# Minibinder mutations against a DUF2442 protein

The target is a DUF2442 domain-containing protein from Pseudomonadaceae: MDIKFDSPVKFSMEILEFDERTPSMKVSISLEVRGFKYGFSVVTTLWLECDAFDEFLSALKRRSASILVDMERAFELKIDFSEGSLVWNVSEADLNGGSSLIKGKRPISDDELACLVGAFDSYPKWW

The starting design is an 84-residue minibinder: SRSLRARLTFNGKAEVPLLGGRPPDEAEVAAIAAESGLSEEEVRAILRYVFPPPDEEPPDPLPGDDAPYRGIARLSPEERRRLR

Backbone model:
Amino acid sequence: MDIKFDSPVKFSMEILEFDERTPSMKVSISLEVRGFKYGFSVVTTLWLECDAFDEFLSALKRRSASILVDMERAFELKIDFSEGSLVWNVSEADLNGGSSLIKGKRPISDDELACLVGAFDSYPKWW
Amino acid sequence: SRSLRARLTFNGKAEVPLLGGRPPDEAEVAAIAAESGLSEEEVRAILRYVFPPPDEEPPDPLPGDDAPYRGIARLSPEERRRLR
């Protein structure tokens, strides 16, 4: 079972593993962004604290600044309600001794936001 | 351990892996432009959007990225307010 939305970008997240000790989960995230004359896609695996998921969802429901970030800060998904944008930030260490950053934003409509919130809120949490 | 795979396509034709390497140089920009049918300026604009300098805020979408406004449901709340 995946967490998915298709607009303003195509996003999916699948939980692959669970670690009771943290608690945390290993997830696979896919992000696809389409522009007028370009497209890019990112697929990555990362560890996400269960509390980070819960805090993100809680902030979404309150319509306050919502940030989903993994334990190593390699991936960040943010909703800026004041600007009405979805923001992504993806990094990888050790690119020629530095980080490579893929970051950007897209406006997110009320309908798109409702779908995004619903995707996260409908996930059957077991933790 | 963590994996990361990334790809960037230009005009649905020229595909460049977004690997842990340096940004394309001028010769590579020219090759991408030739393969994709885009101008070098367009290729540079796309690269600047996808790989903005690390100290800059996330860039605004490029012209045309949100497809021409065809209906109000695709606009941000701020954009909707400005159209009213």

The site is mostly β-sheet. Binder residues Ser3 to Thr9 pair with the target strand from Gly39 to Thr45. The binder's second helix lies against target Lys37, Tyr38 and Phe40, and a proline-rich binder loop follows target Ile102 to Pro107.

All structures here are predicted, and every binding outcome is computed from them rather than measured. Each design is compared with the parent, the best design up to that point.

## The paired strand and nearby loops

R7Y+R80F, set against the starting design, is predicted to bind far worse. Binder Arg7 pairs with target Ser41 through the backbone, while binder Arg80 has no stable contact. The mutant yields no reliable bound structure, so the contacts cannot explain the loss.

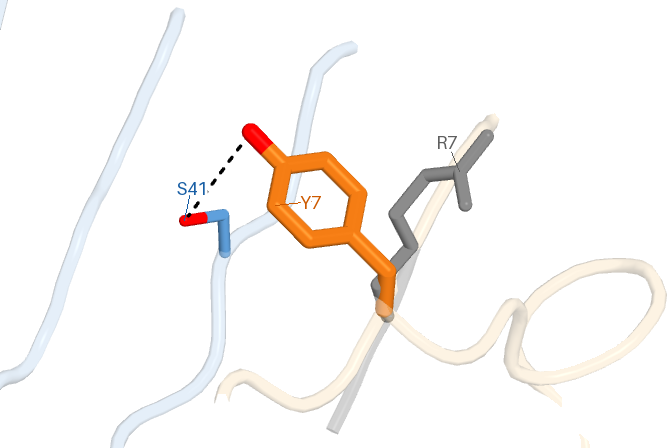
R7Y beside target Ser41, with the old side chain gray, the new one orange and the target blue. In every panel, a dashed line is a polar contact in that particular model; a bond that most other predictions lack is treated as absent in the text.

Predicted binding by L4A+L18V+P63E+P77S trails the parent's. Binder Leu4 rests on target Thr44 and Glu92, which alanine hardly reaches. Binder Val18 gains packing on target Ile102, but the pose shifts and binder Ser3 loses hydrogen bonds to target Thr45. Shortening residue 4 may loosen this end of the strand.

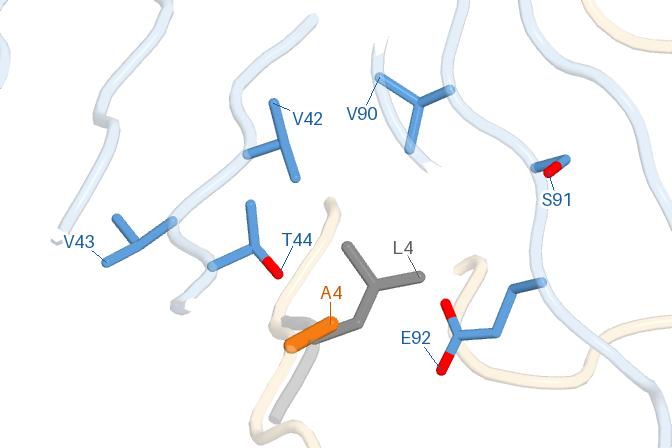
L4A with target Val42 to Thr44 and Val90 to Glu92.

Incorporating R7Q+P59D is expected to leave affinity about the same. Binder Gln7 keeps the backbone pairing with target Ser41, which needs no arginine side chain. Binder Asp59 gives up proline's packing on target Gly104, with no evident net cost.

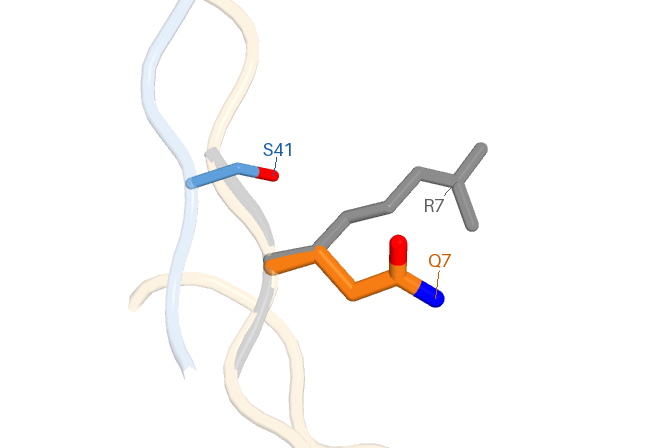
R7Q beside target Ser41.

## Around target Ile102

With G21L+P52R, the modelled binder grips the target better, and this design becomes the parent. Binder Gly21 has no lasting contact, whereas leucine covers target Val90, Ser91, Glu92, Ser100 and Ile102, and its backbone hydrogen-bonds to Glu92. Binder Arg52 still lies against target Lys103 and adds backbone pairing with target Leu101, plausibly because it has the amide hydrogen that proline lacks. Either mutation could carry the gain.

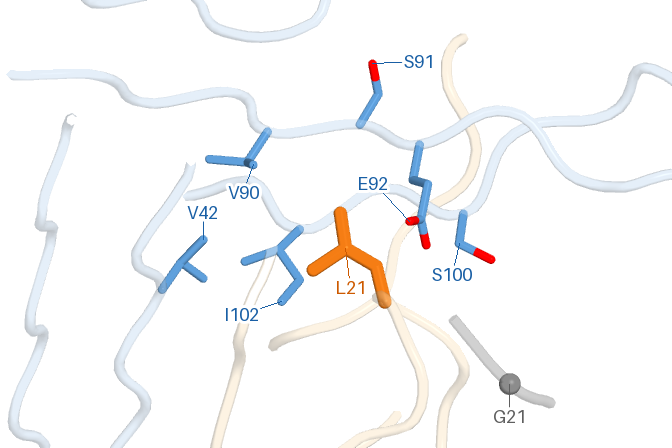
G21L with target Val42, Val90 to Glu92, Ser100 and Ile102, the old binder overlaid on the new pose.

V50Q+R84Y comes out far below the parent in predicted binding. Binder Val50 sits among target Tyr38, Phe40 and Ile102, while binder Arg84 lacks steady contact. No dependable pose emerges. A polar amide probably suits this hydrophobic cluster poorly, though the mutations are not separated.

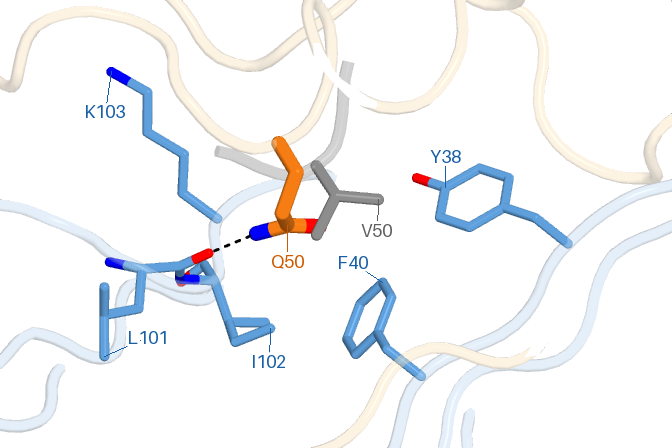
V50Q with target Tyr38, Phe40 and Leu101 to Lys103.

Computed binding by F51W falls short of the parent's. Binder Phe51 lies on target Ile102; tryptophan loses that packing and makes a backbone pairing with target Ser100. The pose moves, and binder Leu21 loses target Val90 and Ser91, suggesting that the larger ring does not fit.

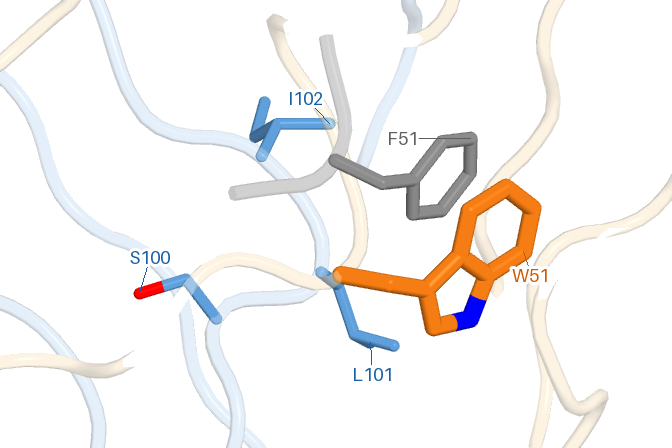
F51W with target Ser100, Leu101 and Ile102.

## The Tyr38–Phe40 face and its strand

Incorporating L8V+E57V+D65E+P77D is predicted to reduce affinity sharply. Binder Val8 only grazes target Phe40, where leucine packs. Binder Asp65 hydrogen-bonds to target Phe36 and Tyr38 and forms a salt bridge with target Arg106; glutamate keeps none of this, despite its identical charge. Side-chain length may matter at both positions. The other mutated residues have little contact before or after.

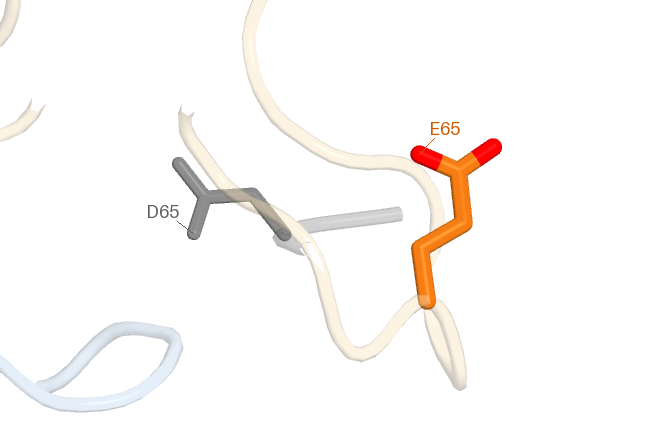
D65E, with the old binder overlaid on the new pose and no target residue near enough to draw.

With N11A+G20L, the predicted grip is far weaker. Binder Ala11 retains backbone pairing with target Lys37, and residue 20 only brushes the target in either form. However, binder Leu21 and Arg52 lose their backbone bonds to target Glu92 and Leu101. Leucine at 20 might distort the loop, but the direct contacts explain little.

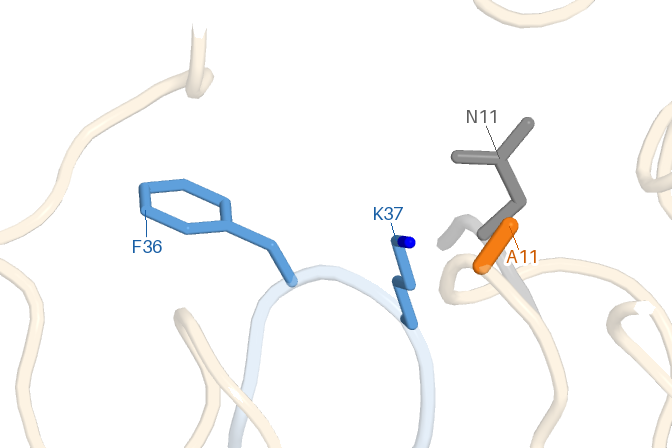
N11A with target Phe36 and Lys37.

V50F improves on the parent in predicted binding and is carried forward. Binder Phe50 keeps valine's contacts with target Tyr38, Phe40, Ile102 and Lys103, and also reaches target Trp88. This mutation acts alone, and the ring probably fills hydrophobic space that valine leaves open. That appears to outweigh binder Leu21 losing its bond to target Glu92.

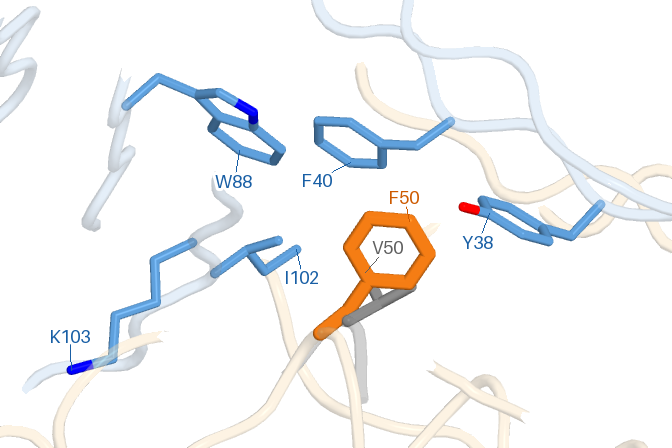
V50F with target Tyr38, Phe40, Trp88, Ile102 and Lys103.

Modelled binding by R7H+N11F is weaker than the parent's. Both binder residues keep their backbone pairing, with target Ser41 and Lys37 respectively, and His7 adds packing on Ser41. Farther off, binder Tyr69 lets go of target Phe36. These changes offer no clear cause.

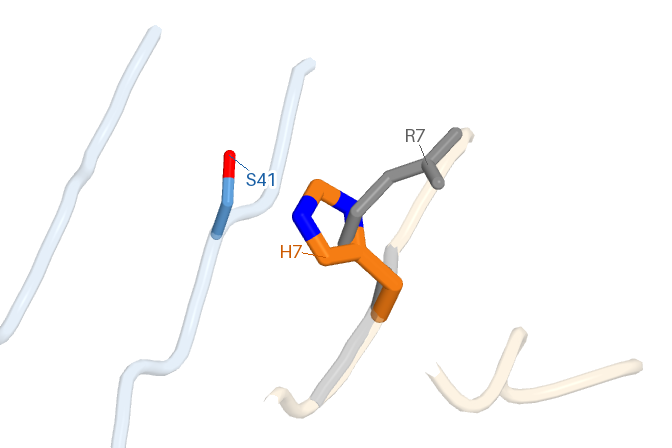
R7H beside target Ser41.

Incorporating R2S+A6M+L8I+R80L is expected to cut affinity greatly. Binder Ser2 loses arginine's hydrogen bonds to target Thr44 and Ser91. Binder Met6 reaches target Leu101 and Ile102 but leaves target Phe40, as does binder Ile8. The pose shifts and binder Ser3 unpairs from target Thr45. Both β-branched replacements at position 8 lose Phe40 packing, suggesting that leucine's shape matters, though neither is tested alone.

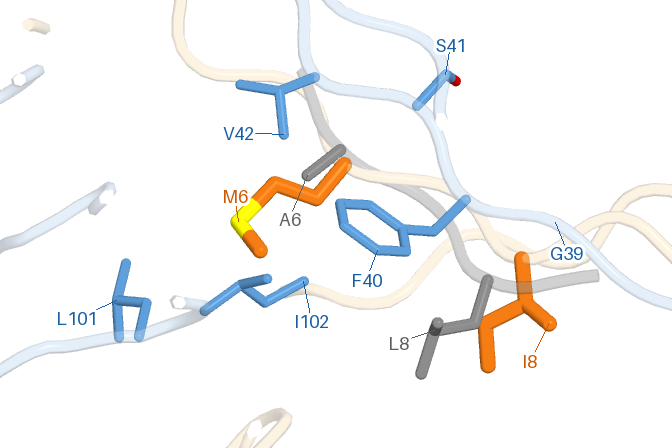
A6M and L8I with target Gly39 to Val42, Leu101 and Ile102.

## The loops and the ends of the strand

With G20N+R22Q, the binder is predicted to hold about as well as the parent. Binder residue 20 loses its backbone hydrogen bond to target Ser100, while binder Gln22 gains a bond to that serine. The exchange may simply balance out.

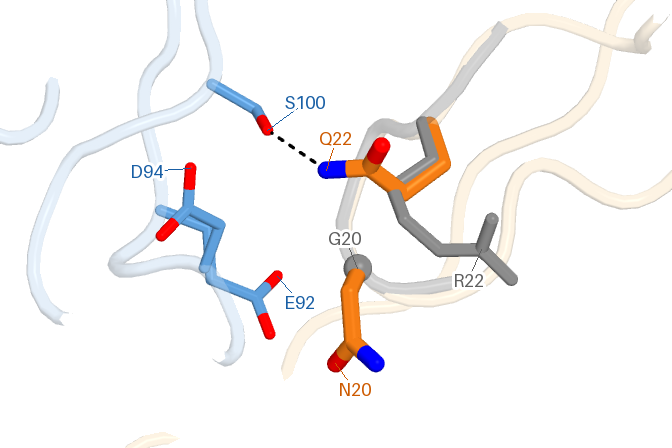
G20N and R22Q with target Glu92, Asp94 and Ser100.

P58Q is roughly equivalent to the parent in computed binding. Binder Gln58 lies against target Lys105 as proline does, so this contact seems not to require the ring.

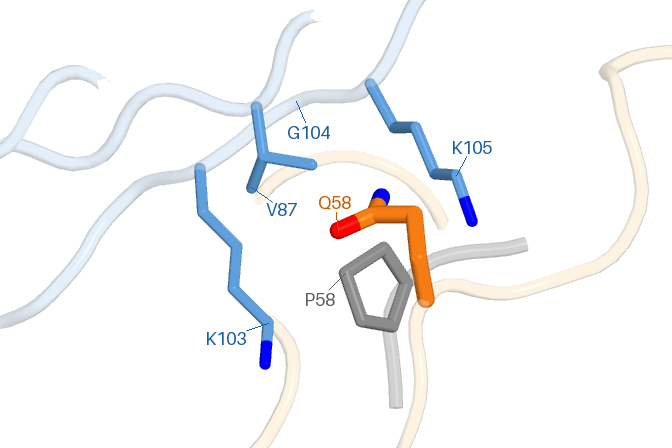
P58Q with target Val87 and Lys103 to Lys105.

Predicted binding by L4M+F10L+L38F+P54Q lags far behind the parent's. Binder Met4 trades target Val42 for target Val90, while binder Arg2 loses its bonds to target Thr44 and Ser91, and binder Ser3 unpairs from target Thr45. Binder Gln54 gains target Ser99 but loses a backbone bond to target Lys103. Binder Leu10 meets target Tyr38, and binder Phe38 stays on target Lys37. Fraying at the strand's start is one plausible cause.

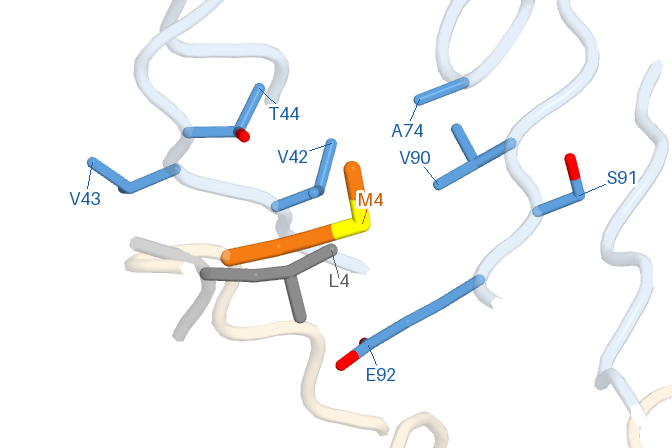
L4M with target Val42 to Thr44, Ala74 and Val90 to Glu92.

Incorporating A67L leaves expected affinity essentially unchanged. Neither side chain at binder position 67 settles on the target, so the added hydrophobic surface apparently finds no partner.

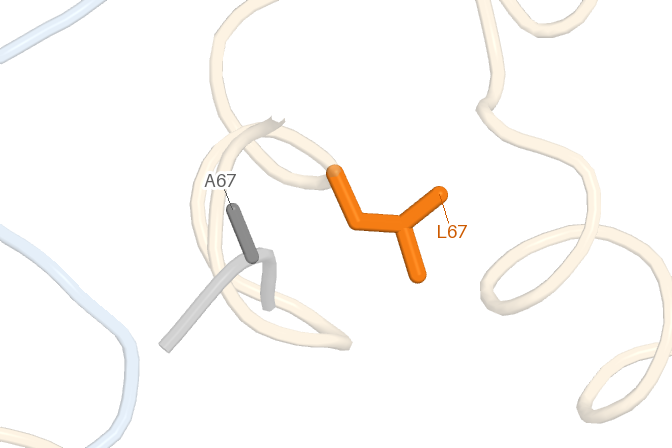
A67L, with the old binder overlaid on the new pose and no target residue within drawing range.

With R5E+G20N+P53S+D66P, the predicted grip is stronger, and this design replaces the parent. Binder Pro66 rests on target Arg106 and Pro107, where aspartate has no steady contact in the parent. Binder Glu5 keeps backbone pairing with target Val43. Binder Asn20 and Ser53 give up backbone bonds to target Ser100 and Lys103, while binder Arg52 regains target Leu101. The proline's packing may help, but no mutation is isolated.

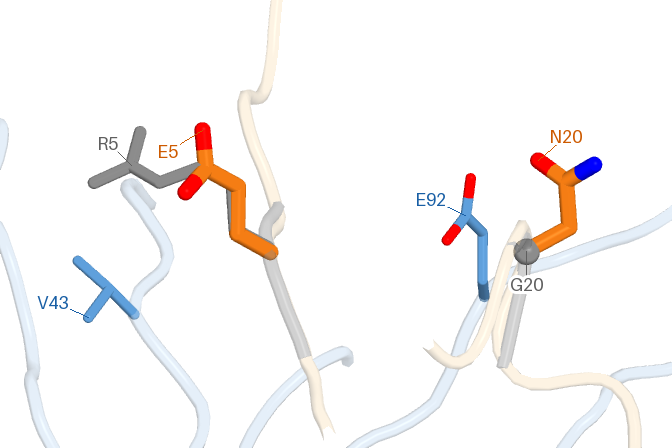
R5E and G20N with target Val43 and Glu92.

L21I+R74K falls far below the parent in predicted binding. Binder Ile21 gains target Ser100 but no longer covers target Val90. Binder Arg74 hydrogen-bonds to the backbone of target Phe81 and forms a salt bridge with target Asp110; lysine loses both and only rests on target Ser82. Leucine's shape and arginine's branched, multi-donor tip could each matter.

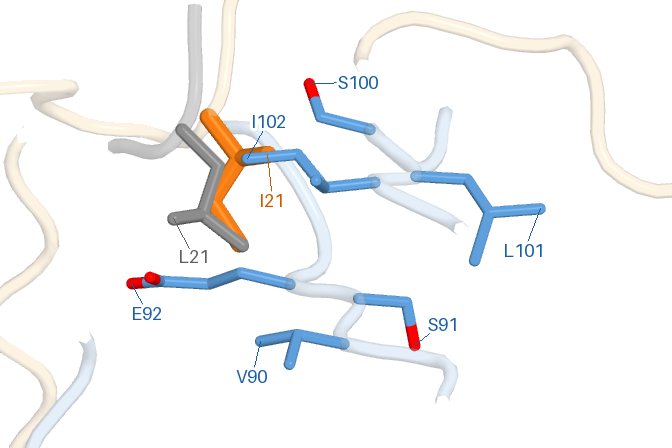
L21I with target Val90 to Glu92 and Ser100 to Ile102.

## The complete interface

The best design carries R5E+G20N+G21L+V50F+P52R+P53S+D66P. It has a confidently modelled interface and is predicted to bind far better than the starting design.

Its sequence is: SRSLEARLTFNGKAEVPLLNLRPPDEAEVAAIAAESGLSEEEVRAILRYFFRSPDEEPPDPLPGDPAPYRGIARLSPEERRRLR

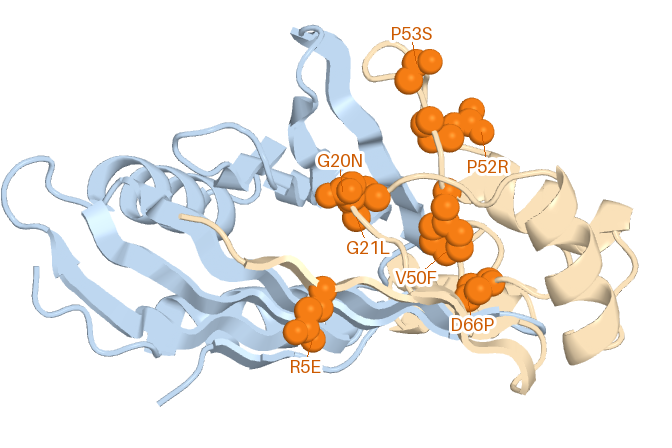
The whole final complex, with the target pale blue, the binder pale orange and side chains that differ from the start as orange spheres.

## What this target wants

The predictions favor an intact binder strand paired with target Lys37 to Thr45. Binder Arg2 and Ser3 secure its start, Leu4 lies on target Thr44, and Ala6 and Leu8 meet target Phe40.

They also favor well-fitted hydrophobic side chains. Phenylalanine at binder position 50, among target Tyr38, Phe40, Trp88 and Ile102, is the best-supported choice. Binder Phe51 and Leu21 add cover on target Ile102, with Leu21 extending to target Val90. Around this core, the favored design has backbone pairing from binder Arg52 to target Leu101, binder Pro66 on target Pro107, and salt bridges from binder Glu42, Asp65 and Arg74 to target Lys37, Arg106 and Asp110 respectively. Binder positions 58 and 67 tolerate the replacements tried.

The predictions argue against tryptophan at binder position 51. Less certainly, because these mutations come in groups, they disfavor glutamine at 50, alanine or methionine at 4, β-branching at 8 or 21, and even charge-preserving swaps at 65 and 74.